# Antibody mutations against a polyhydroxyalkanoic acid system protein

The binder, an antibody Fv, covers a largely hydrophobic patch on its target, a polyhydroxyalkanoic acid system protein. One part is a loop running into a strand; the other is a partly helical stretch bearing leucines, a threonine, a phenylalanine and an arginine.

Target: MKELSVIIEHTLGIEEAIKRLNKKIEELKSEYEGKFALDSTWEDDSLRFRLKAAGMKTEGSVKFADSTVTLSGKLPLTLAAFRGRIESTLRAELLKVLCDCD

Starting design: VH: QVQLQESGPGLVKPSQTLSLTCSFSGFSLSEGFILIGWIRQPSGKGLEWLAHINLDDYKAYNPSLKSRLTISKDTSKNQVSLKITSVTAADTAVYFCARFLVIQVEENSWGQGTLVTVSS VL: DIQMTQSTSSLSASVGDRVTITCRASQSIDNYLNWYQQKPGKAVKLLIYWASSLQSGVPSRFSGSGSGTDYTLTISSLQQEDFATYFCQQYYDPPYTFGQGTKLEIK

All structures and outcomes here are computed predictions, and real binding may differ. Numbering is sequential along each chain. Binder residues are marked heavy or light, and all others are the target's. Each design is built on the best so far, called the reference.

## Heavy V102P

Does heavy V102P leave the antibody binding better or worse than the start? Better, by prediction, so this becomes the reference. Like valine, proline in CDR-H3 rests against Thr78, Leu79 and Phe82, but light Tyr91, Tyr92 and Tyr96 now hydrogen-bond to Thr78. The rigid ring may settle the loop so that the light chain sits more favorably.

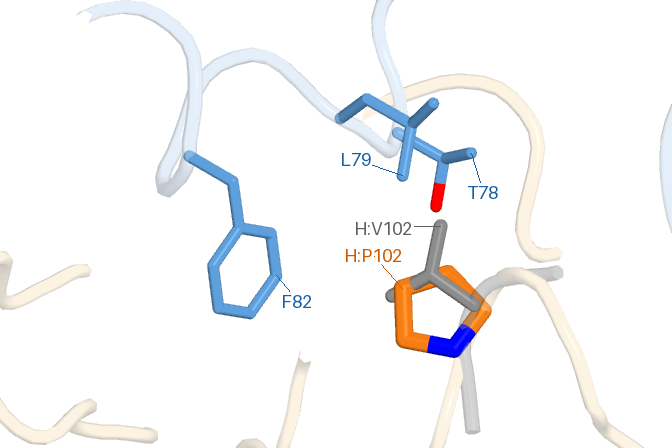
Heavy V102P beside Thr78, Leu79 and Phe82, with the old side chain gray, the new one orange and target residues blue. In every panel, a dashed line is a polar contact in that particular model; the text goes by what most predictions agree on, which may be fewer bonds.

## Light Y49H and Y92N

Do light Y49H and Y92N hold the target more firmly? No, less firmly in the prediction. Histidine loses the framework tyrosine's contact with Ala54. In CDR-L3, asparagine only grazes Leu77 and Thr78, where tyrosine provided packing and a backbone hydrogen bond. Either smaller side chain may leave hydrophobic surface uncovered.

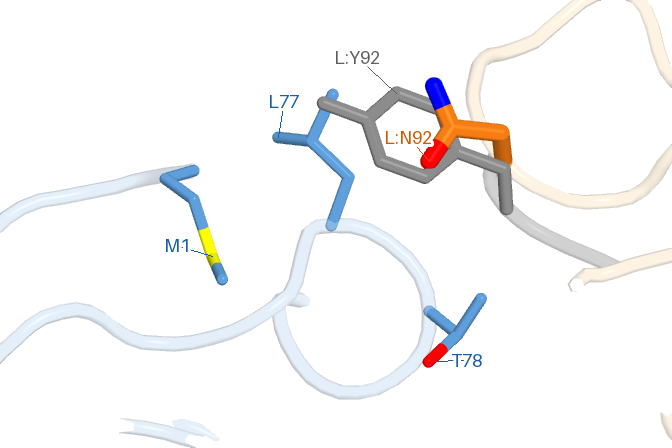
Light Y92N near Leu77 and Thr78.

## Heavy I34F and light P94I

Do heavy I34F and light P94I compromise binding? Yes, predicted binding suffers severely. The original residues only brush Phe82 and Leu77, respectively. The mutant cannot be placed reliably on the target, so contacts offer no explanation.

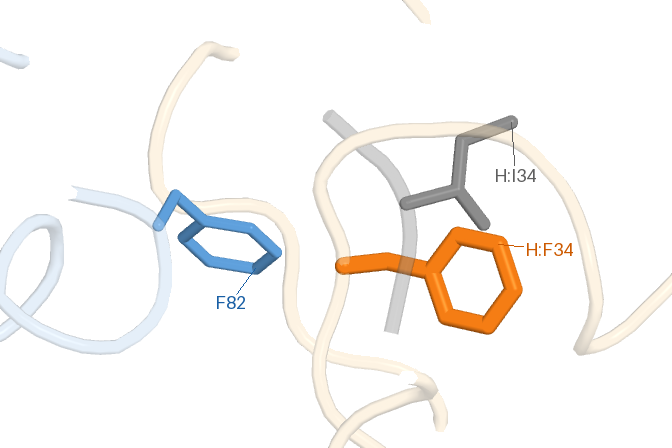
Heavy I34F with Phe82.

## Heavy G32L and Y58N

Would heavy G32L with Y58N make a stronger or weaker candidate? Weaker, as modelled. Leucine keeps the backbone hydrogen bond to Arg85, and asparagine still meets Ala81. The cost may be indirect: heavy Phe33 leaves Arg85, light Tyr49 leaves Ala54, and light Tyr91 trades its hydrogen bond to Thr78 for packing.

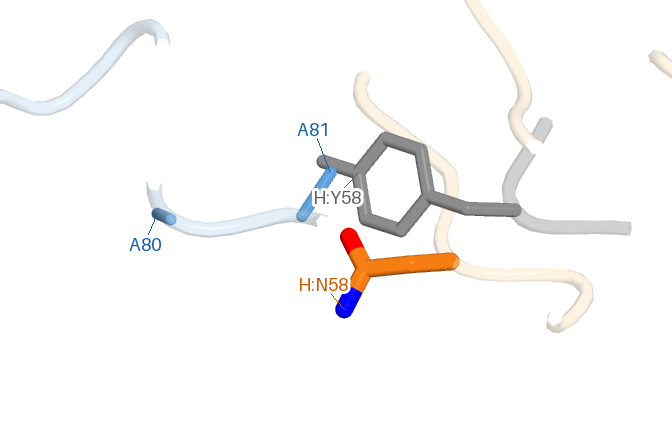
Heavy Y58N beside Ala80 and Ala81.

## Heavy P102V and light D93S

How would binding shift with heavy P102V and light D93S? It is expected to weaken. Valine touches the same residues as proline, but light Tyr96 loses its hydrogen bond to the Thr78 backbone. Serine scarcely reaches Leu77, which aspartate lay against. Undoing the proline probably explains at least part of the decline.

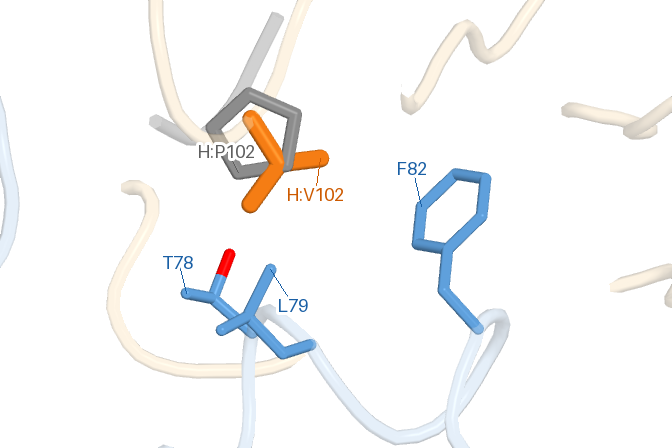
Heavy P102V against Thr78, Leu79 and Phe82.

## Light D30T and Y91W

How does light D30T with Y91W stack up against the reference? Far behind in predicted binding. Threonine drops a faint CDR-L1 contact with Lys57. Tryptophan leans on Thr78 without tyrosine's hydrogen bonds to Gly55 and Thr78, while heavy Ile103 loses Met56 and light Trp50 loses Lys57. The fit along the strand seems disturbed, though neither mutation can be blamed alone.

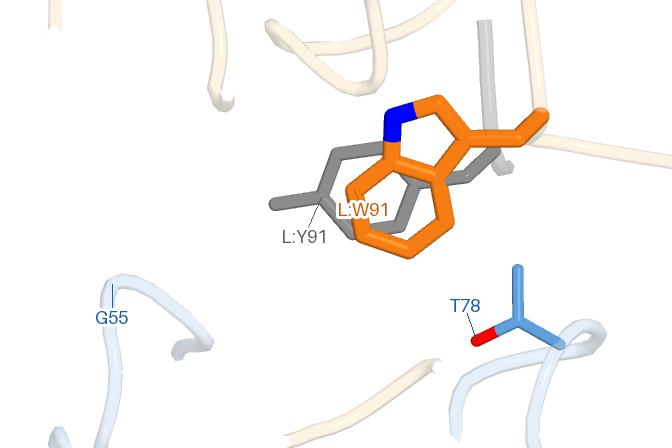
Light Y91W with Gly55 and Thr78.

## Heavy Q104L and light Y32M

Is binding better or worse with heavy Q104L and light Y32M? Worse, as computed. Leucine gives up a marginal touch on Ala54. Methionine keeps tyrosine's contacts with Met56 and Thr78, yet heavy Ile103 parts from Met56, and light Tyr92 and Tyr96 lose hydrogen bonds to the Thr78 backbone. A flat ring may support these neighbors better than a flexible chain.

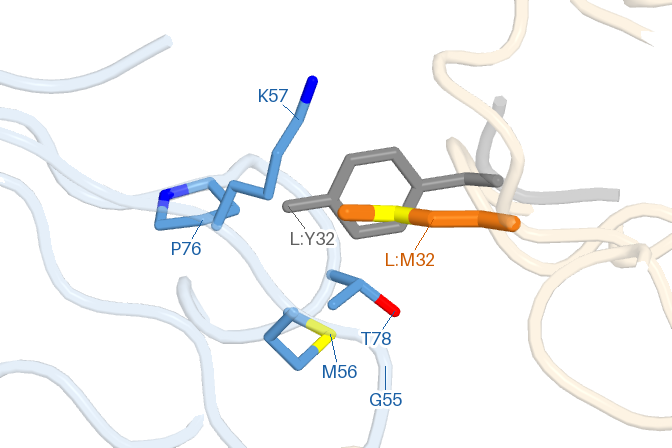
Light Y32M among Met56, Pro76 and Thr78.

## Heavy I103V and light P94T

Is the target bound more firmly with heavy I103V and light P94T? Yes, more firmly by prediction, and both join the reference. Valine keeps Leu79, exchanges Met56 for Phe36 and forms a backbone-to-backbone hydrogen bond with Ala54. Threonine loses proline's slight touch on Leu77. Heavy Tyr58 gains Ala80, although light Tyr92 and Tyr96 release the Thr78 backbone. The shorter valine may let CDR-H3 approach more closely, but its effect is not isolated.

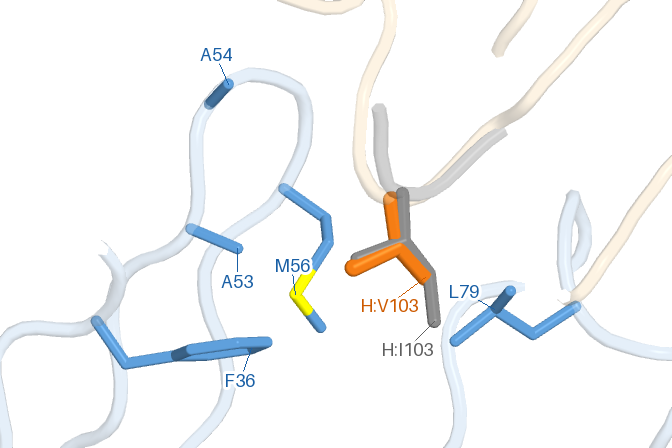
Heavy I103V with Phe36, Ala54, Met56 and Leu79.

## Heavy P102V and light I29V

Is binding compromised by heavy P102V with light I29V? Yes, it is predicted to fall. Valine at heavy 102 retains Thr78 and Leu79 but loses Phe82, while light 29 has no lasting target contact in either form. Removing proline again looks the likelier cause.

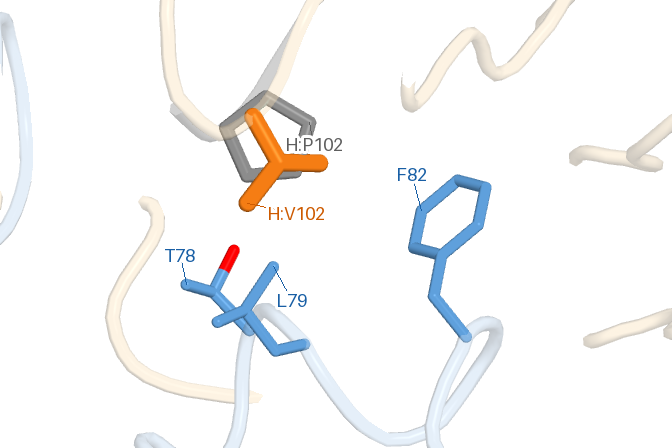
Heavy P102V with Thr78, Leu79 and Phe82.

## Heavy V105S and light D93I

Is a design with heavy V105S and light D93I a stronger or weaker candidate? Weaker, the prediction suggests. Serine loses valine's contact with Gly55, and isoleucine, though more hydrophobic than aspartate, only skims Leu77. Light Tyr32 also slips off Met56. Either mutation could be responsible.

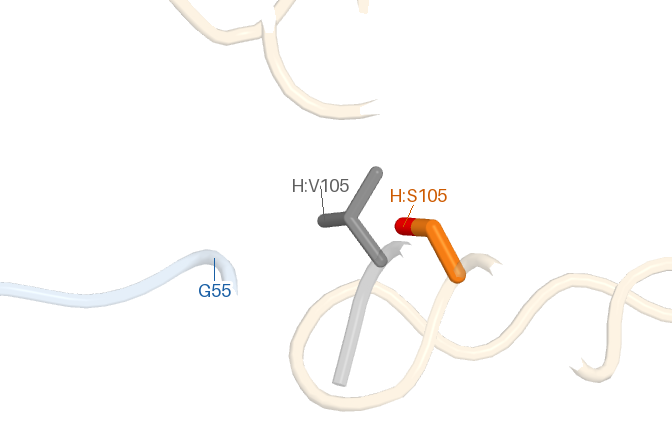
Heavy V105S near Gly55.

## Heavy V105Q

What happens to binding with heavy V105Q? Probably no shift, as modelled, and the reference stays. Glutamine also loses Gly55, and light Tyr91 loses its hydrogen bond to that residue, while heavy Val103 swaps Phe36 for Met56. These contacts appear dispensable or replaceable.

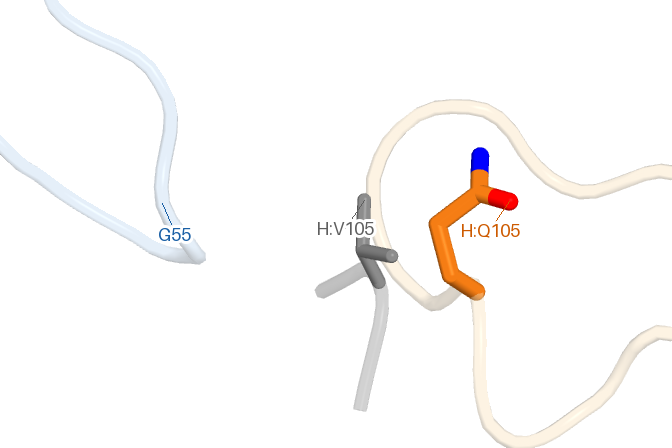
Heavy V105Q near Gly55.

## Light Y32R

Where does light Y32R stand against the reference? Far behind in computed binding. Tyrosine spans Met56, Pro76 and Thr78, whereas arginine keeps only Thr78, and heavy Pro102 loses Leu79. A flexible, charged side chain seems ill suited to this mostly nonpolar spot.

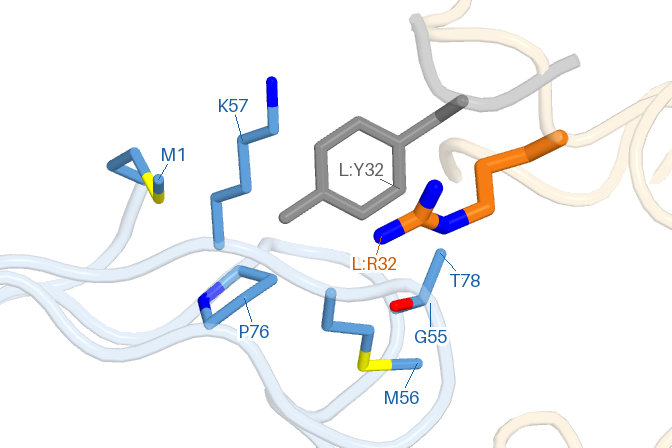
Light Y32R among Met56, Pro76 and Thr78.

## Light Y96T

With light Y96T, does the antibody bind its target better or worse than the reference does? Much worse, by prediction. In the reference, this CDR-L3 tyrosine hydrogen-bonds to Thr78. Threonine also carries a hydroxyl but makes no stable contact, presumably because it is too short.

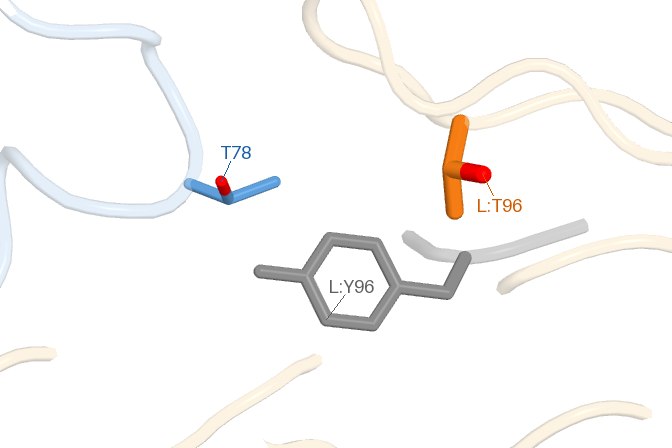
Light Y96T with Thr78.

## Light W50N and Y96Q

Do light W50N and Y96Q give a firmer hold? No, a far looser one is expected. Asparagine in CDR-L2 keeps Gly55 but loses tryptophan's contact with Lys57, and glutamine fails to replace the hydrogen bond to Thr78. This fits a need for tyrosine at light 96, leaving the tryptophan's share uncertain.

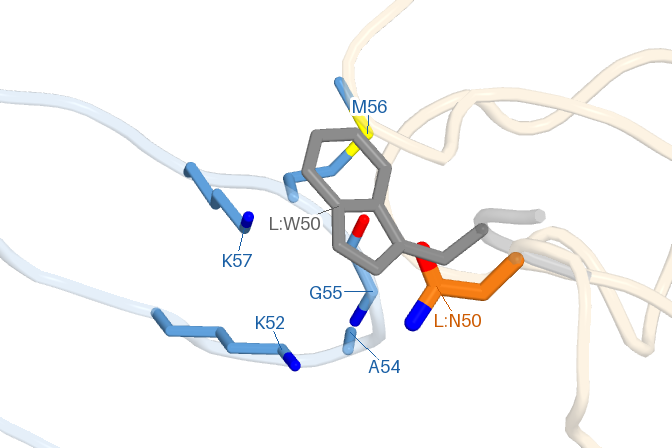
Light W50N beside Gly55, Met56 and Lys57.

## Heavy L55A and light Y91W

How would binding change with heavy L55A and light Y91W? It is predicted to strengthen, and both are kept. Alanine in CDR-H2 brushes Arg85, where leucine had no regular contact. Tryptophan gives up tyrosine's hold on Gly55 to lie against Met56 and Thr78, its backbone hydrogen-bonding to Thr78. Heavy Val103 loses Phe36 and Leu79. The broader ring may help, but it fared badly alongside light D30T on an earlier reference, so any benefit seems to depend on context.

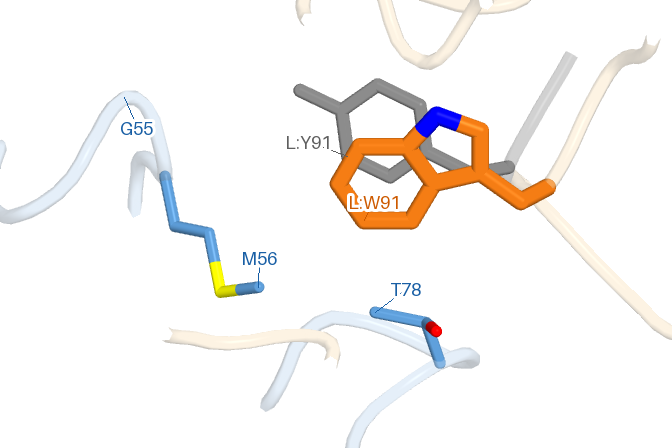
Light Y91W with Gly55, Met56 and Thr78.

## The resulting design

The best design carries heavy L55A, V102P and I103V with light Y91W and P94T. Its predicted binding is far better than the start's, with moderate confidence in the modelled interface.

Sequence: VH: QVQLQESGPGLVKPSQTLSLTCSFSGFSLSEGFILIGWIRQPSGKGLEWLAHINADDYKAYNPSLKSRLTISKDTSKNQVSLKITSVTAADTAVYFCARFLPVQVEENSWGQGTLVTVSS VL: DIQMTQSTSSLSASVGDRVTITCRASQSIDNYLNWYQQKPGKAVKLLIYWASSLQSGVPSRFSGSGSGTDYTLTISSLQQEDFATYFCQQWYDTPYTFGQGTKLEIK

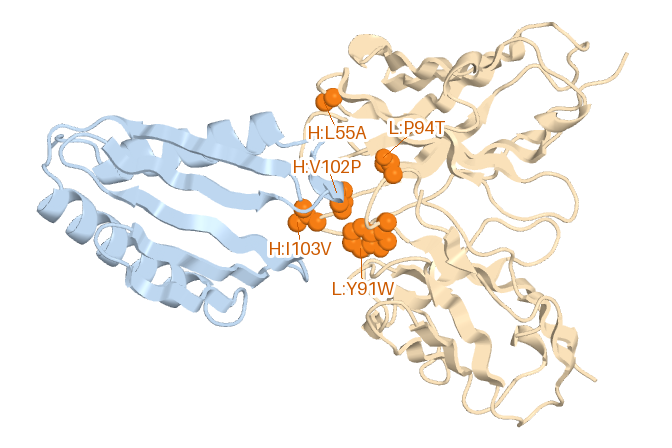
The whole complex, with the target pale blue, the binder pale orange and side chains that differ from the start as orange spheres.

## What does this target want from a binder?

The predictions favor surrounding Thr78 with rings: proline at heavy 102, which also meets Leu79 and Phe82; tyrosine at light 32, bridging to Met56; and tyrosine at light 96, supplying a hydrogen bond. Single mutations support each of these. Tryptophan at light 91 and valine at heavy 103 are favored only as parts of pairs.

Around this center, heavy Phe33 and Leu35 give Phe82 hydrophobic cover, heavy Asn54 and Tyr58 engage Ala81, and heavy Asp56 forms a salt bridge with Arg85. Light Trp50 covers Gly55 and Met56, while light Tyr92 and Asp93 flank Leu77. Heavy 105 tolerates glutamine.

The predictions disfavor returning heavy 102 to valine, placing arginine at light 32 or putting a smaller polar residue at light 96. Less certainly, they also count against replacing other interface aromatics with small polar side chains.